Student: The target is the molybdopterin synthase sulfur carrier subunit from a Chloroflexota bacterium: MSTKIKIPTPLRRHTNGLSTIEIAANENVRDTLCTLTAQYPTIGERLFDSRGQVKSHINIFLNNEDIRFLNGLETNVQDGDTVALLPALAGG

The starting binder is a nanobody, numbered sequentially along its chain: DVQLQASGGGSVQAGGSLRLSCVASQNLSPYSDRGWYRQVPGSQRERVALIFFESKTYAGSVEGRFTISRDNAKNSIYLQMNNLKPEDSAVYYCRAITTRRYWGQGTQVTVSS

In silico complex, binder last:
Amino acid sequence: MSTKIKIPTPLRRHTNGLSTIEIAANENVRDTLCTLTAQYPTIGERLFDSRGQVKSHINIFLNNEDIRFLNGLETNVQDGDTVALLPALAGG
Amino acid sequence: DVQLQASGGGSVQAGGSLRLSCVASQNLSPYSDRGWYRQVPGSQRERVALIFFESKTYAGSVEGRFTISRDNAKNSIYLQMNNLKPEDSAVYYCRAITTRRYWGQGTQVTVSS
């Protein structure tokens, strides 16, 4: 029924201090992030550039796998999955 | 809750055009993606077009023929469908992602040979 999003420490001021947000089930990673930004509007500009691409200083993992090695933002998400937002090595 | 009202479907000859409209009951966040999906009986609903910020994405089968657009002042999204083919016949649904996934009621598009 839902997917969890793990929020890295630098972004928790945008999620009322929460480290984990539960999101209604969505088809893919992009939908999951869009739902997050609808609940916490100020996190959106930290996640996306003006073209709708994820900013380069953020890595996204689905169940411990980097989505860049899957299908990117189109990677399918299943009920009970965890999407983790992590700072990139160069970002930060 | 958000309600989405889709319209603009109908019957048209192959090669014709239709414009679908979808009006949201309230303003949508700029971070809400919006899109059009379609479904024929017995199949899964398939993605047709999405709009997210300035990015527009289309299913390969409709690229070059369909155009998604939005008018934020009217809380609306549109699908301009040109050069329609019989395989485009389906019920078309608009969708918006906010706190959850919201679907419109669907509008039938029928394209005759």

Where is the site?

Tutor: It covers target helix residues within R30–E45 and loop residues including E27, F48–Q53 and E74. Every structure and binding effect here is computed, not measured. The starting nanobody, our first incumbent, has no reliable pose.

Student: Would F53H, in CDR2, be a predicted gain or loss for binding?

Tutor: A loss. Neither ring yields a dependable pose, so contacts cannot explain it.

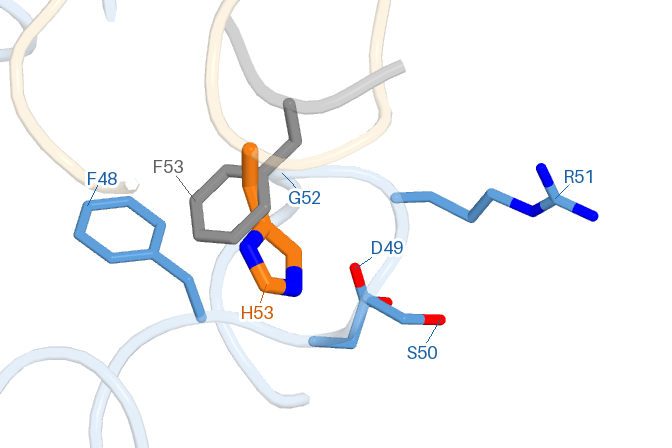
F53H near target F48–G52, with the old side chain gray, the new one orange and target residues blue. Throughout, dashed lines are the polar contacts of just the one model drawn; the text goes by what most predictions agree on, which may be fewer bonds.

Student: Is F53L worth pursuing for binding?

Tutor: Yes, it is predicted to bind far better and becomes the incumbent. A pose emerges, with leucine against target loop residues S50 and G52. A smaller, flexible side chain may fit there better than a ring.

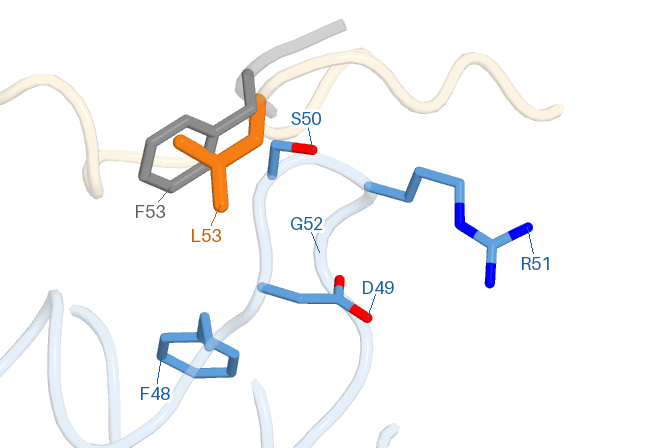
F53L beside target F48–G52.

Student: How does D33P with F52W and T98N stack up against the incumbent?

Tutor: Far behind, with no trustworthy pose predicted. Before, CDR1's D33 forms a salt bridge with target R30, CDR2's F52 nestles against target R30, C34, F48 and G52, and CDR3's T98 hydrogen-bonds through its backbone to target T35. No single substitution can be blamed.

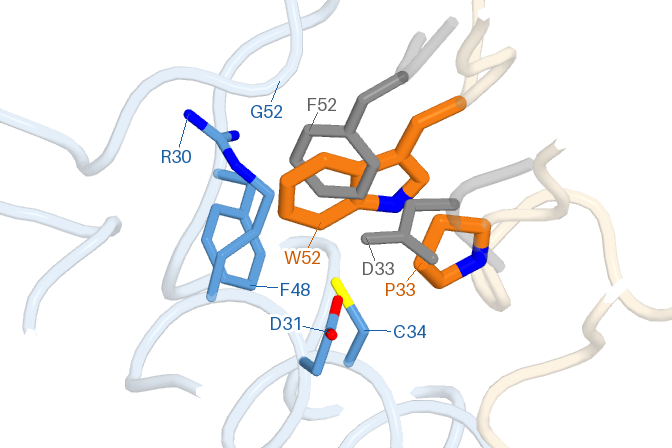
F52W and D33P with target R30, D31, C34, F48 and G52.

Student: Does Y31D, in CDR1, retain less predicted affinity?

Tutor: Yes, far less, and the pose becomes uncertain. Tyrosine lies against target T37, G44, E45 and F48 and hydrogen-bonds to E45's backbone. Aspartate probably cannot cover that surface, and would bring negative charge near a glutamate.

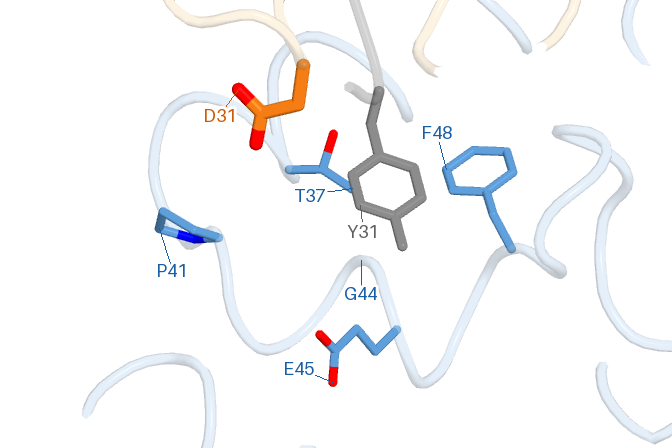
Y31D with target T37, P41, G44, E45 and F48.

Student: Sort S55A with T99P and R101A: stronger binder, weaker binder or no change?

Tutor: A much weaker binder, by prediction, without a settled pose. CDR2's S55 only grazes target R51, while CDR3's T99 brushes target T35 and A38, and its R101 target N26 and E27. Such light contacts hardly explain it, though proline might distort the loop.

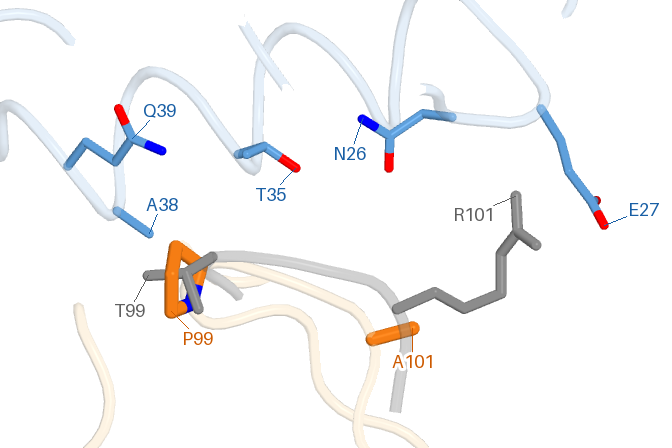
T99P and R101A with target N26, E27, T35, A38 and Q39.

Student: Categorise T57I with I97V and T98A: affinity-enhancing, reducing or neutral?

Tutor: Predicted affinity-enhancing, so all three carry forward. In CDR2, I57 newly skims target R30 and E74. In CDR3, V97 keeps the packing on target D31 and C34, and A98 keeps the backbone bond to target T35, which needs no threonine side chain. Binder S55 gains a hydrogen bond to target R51's backbone, while binder D33 loses its salt bridge. The credit belongs to the set.

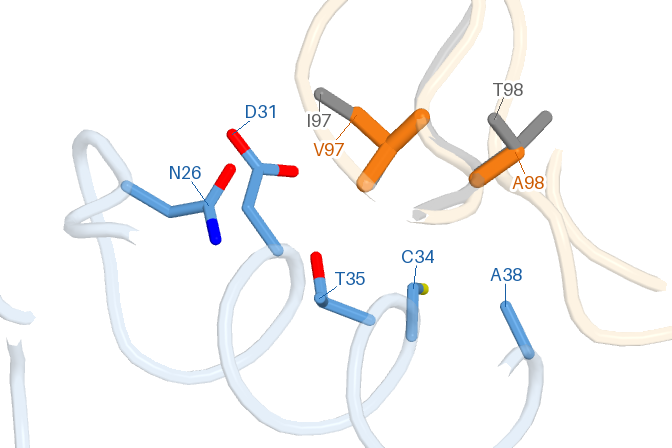
I97V and T98A with target N26, D31, C34, T35 and A38.

Student: Would F52I be a gain or a loss?

Tutor: A large predicted loss, leaving no reliable pose. Isoleucine is hydrophobic too, but probably cannot span target R30, C34, F48 and G52 as the flat ring does.

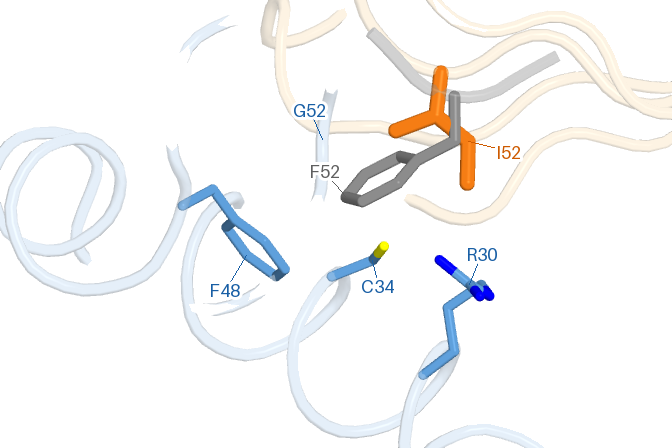
F52I with target R30, C34, F48 and G52.

Student: Is F52W alone worth pursuing?

Tutor: No, it is predicted to bind worse. Tryptophan keeps phenylalanine's partners and reaches target L73. Binder D33 regains its salt bridge to target R30, but both it and binder L50 stop packing on that arginine. The larger ring may disturb its neighbours' fit.

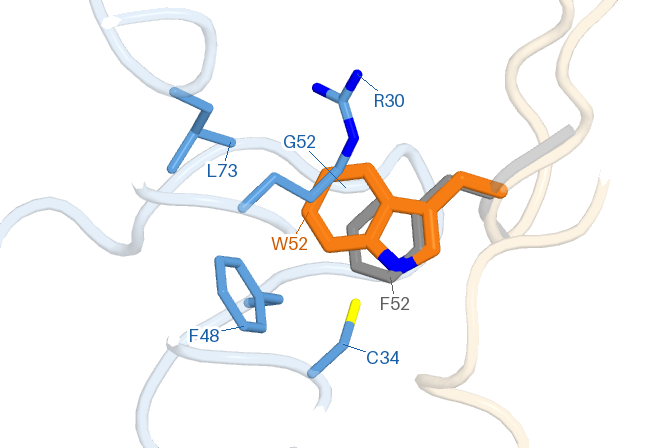
F52W with target R30, C34, F48, G52 and L73.

Student: How does L53V with R95K and A98P compare with the incumbent?

Tutor: Far behind in the predictions, with no dependable pose. In the incumbent, L53 rests on target G52, CDR3's R95 forms salt bridges with target E27 and D31, and A98 bonds to target T35. Shorter side chains or proline's constrained backbone could each be responsible.

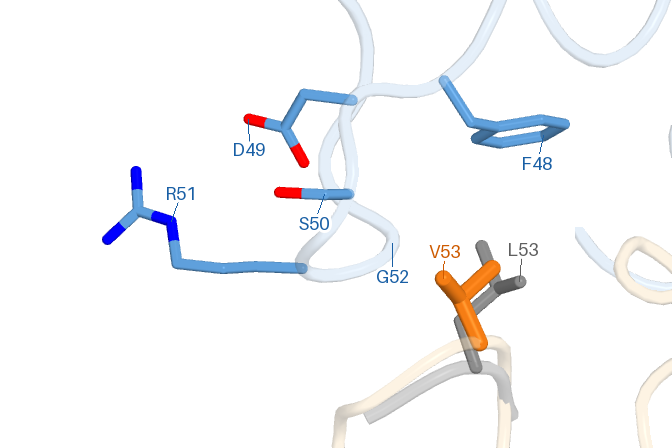
L53V beside target F48–G52.

Student: Does the mutant with L53Q, A98N and R100N retain less affinity?

Tutor: Yes, it is expected to retain less. Q53 still meets target G52, and N98 keeps the backbone bond to target T35. CDR3's position 100 loses its faint touch on T35, while binder S29 settles against target A38. These small shifts identify no clear cause.

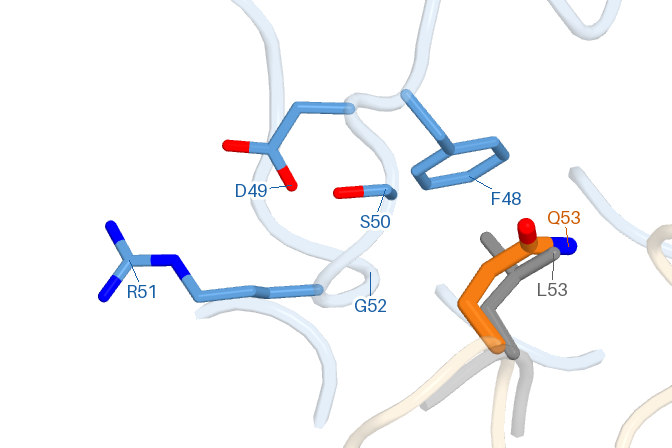
L53Q beside target F48–G52.

Student: Which bin for F52G: stronger, weaker or unchanged?

Tutor: Much weaker, as modelled, and its placement is uncertain. Glycine leaves no side chain to meet target R30, C34, F48 and G52. With isoleucine and tryptophan also falling short, the patch seems to suit a ring of phenylalanine's size.

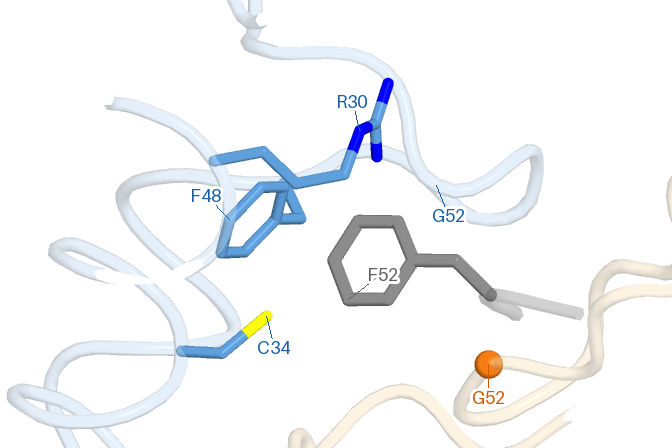
F52G with target R30, C34, F48 and G52.

Student: How would you categorise T99L?

Tutor: About affinity-neutral in the predictions, so the incumbent stays. Threonine glances off target A24, T35 and A38, whereas leucine packs on A38 and Q39. The firmer contact brings no evident benefit, perhaps because it is peripheral.

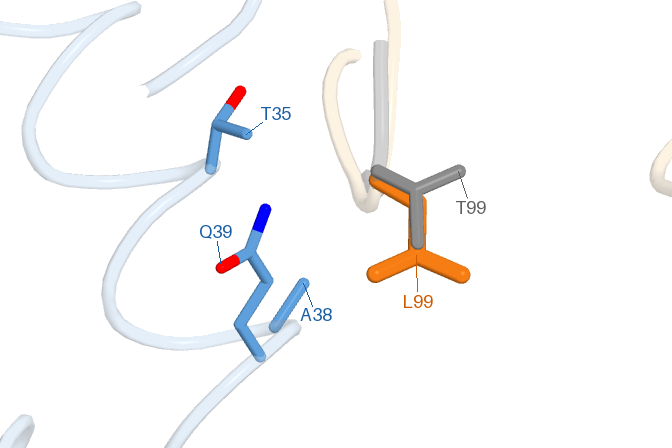
T99L with target T35, A38 and Q39.

Student: Is R95H a gain or a loss?

Tutor: A predicted loss. Arginine pairs with target E27 and D31, while histidine makes no lasting contact. Being shorter and mostly uncharged, it is presumably a poor partner for those acids.

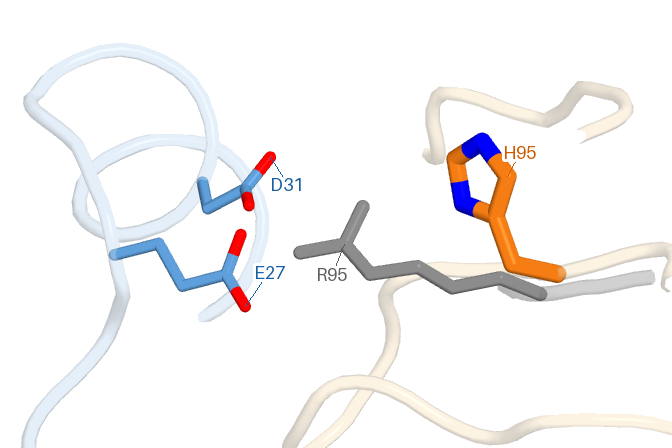
R95H with target E27 and D31.

Student: Is S29A, in CDR1, worth pursuing?

Tutor: No, its computed binding is worse. Serine just brushes target T37 and alanine loses that touch, which seems too little to explain the result.

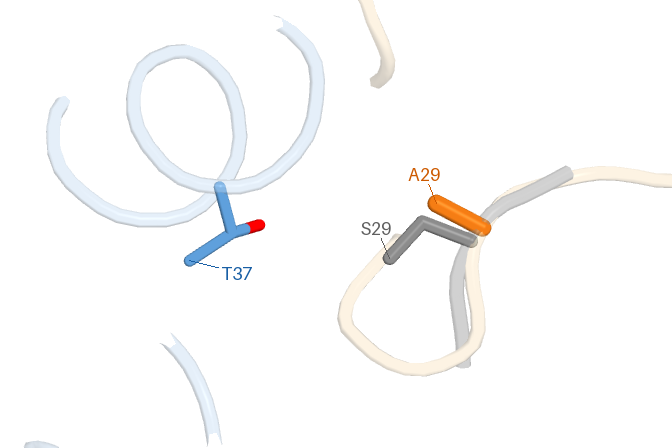
S29A with target T37.

Student: How does D33S stack up?

Tutor: Ahead on predicted binding, making it the incumbent. Aspartate packs on target R30 and C34 but sits close to the like charge of target D31. Serine hydrogen-bonds to D31 instead. Trading repulsion for a bond plausibly outweighs the lost packing, including that of binder R101 on target E27.

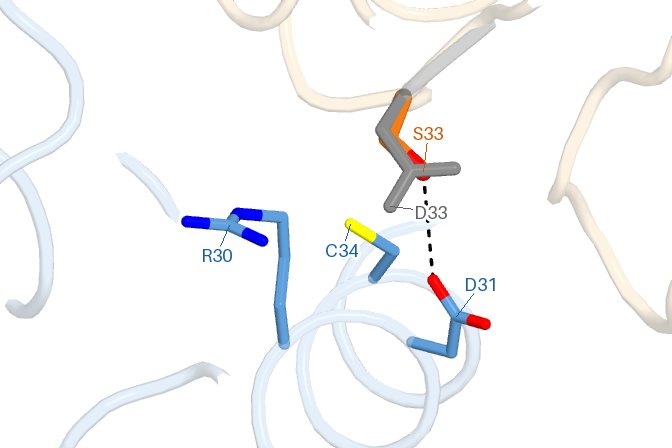
D33S with target R30, D31 and C34.

Student: On this incumbent, does T99L retain less affinity?

Tutor: No, it is predicted to retain about the same, so threonine stays. Leucine again replaces light touches on target T35 and A38 with packing on A38 and Q39, to no clear advantage.

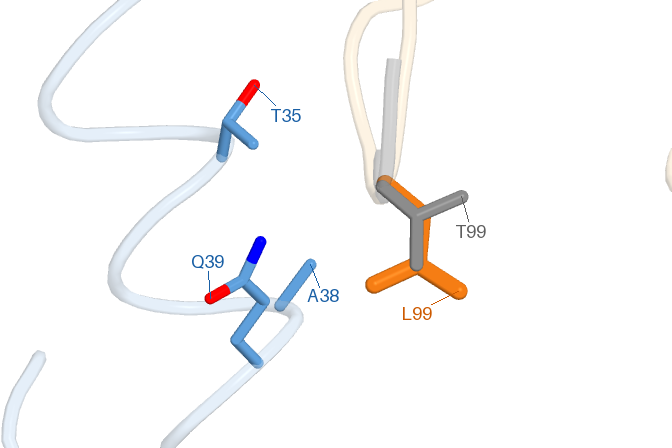
T99L with target T35, A38 and Q39.

Student: Which design is best overall?

Tutor: The one carrying D33S, F53L, T57I, I97V and T98A, with a confidently modelled interface and far better predicted binding than the start: DVQLQASGGGSVQAGGSLRLSCVASQNLSPYSSRGWYRQVPGSQRERVALIFLESKIYAGSVEGRFTISRDNAKNSIYLQMNNLKPEDSAVYYCRAVATRRYWGQGTQVTVSS

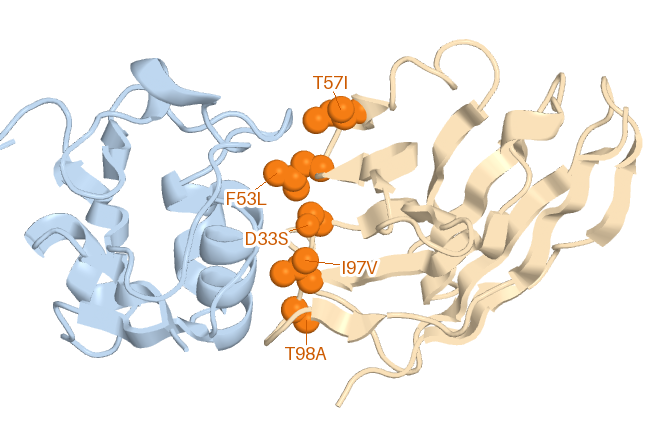
The final complex, with the target pale blue, the binder pale orange and side chains that differ from the start as orange spheres.

Student: What does this target want from a binder?

Tutor: The predictions favor aromatic anchors: binder Y31 against target T37, G44, E45 and F48, and binder F52 against target R30, C34, F48 and G52. Leucine suits binder position 53, beside target G52. The target's acids favor a long, positive binder R95 reaching E27 and D31, and a small, neutral hydrogen-bonding residue at binder 33.

In supporting roles, binder V97 packs on target D31 and C34, A98's backbone bonds to target T35, and E54 and S55 bond to the backbone of target S50 and R51. Binder R101 and framework R47 pair with target E27 and E74, respectively.

The predictions disfavor acids at binder 31 or 33, shrinking or enlarging F52, rings at 53, histidine at 95 and alanine at 29. Every mutant introducing proline also fares badly, though always alongside other substitutions. Extra contact alone, as at binder 52 or 99, does not assure better predicted binding.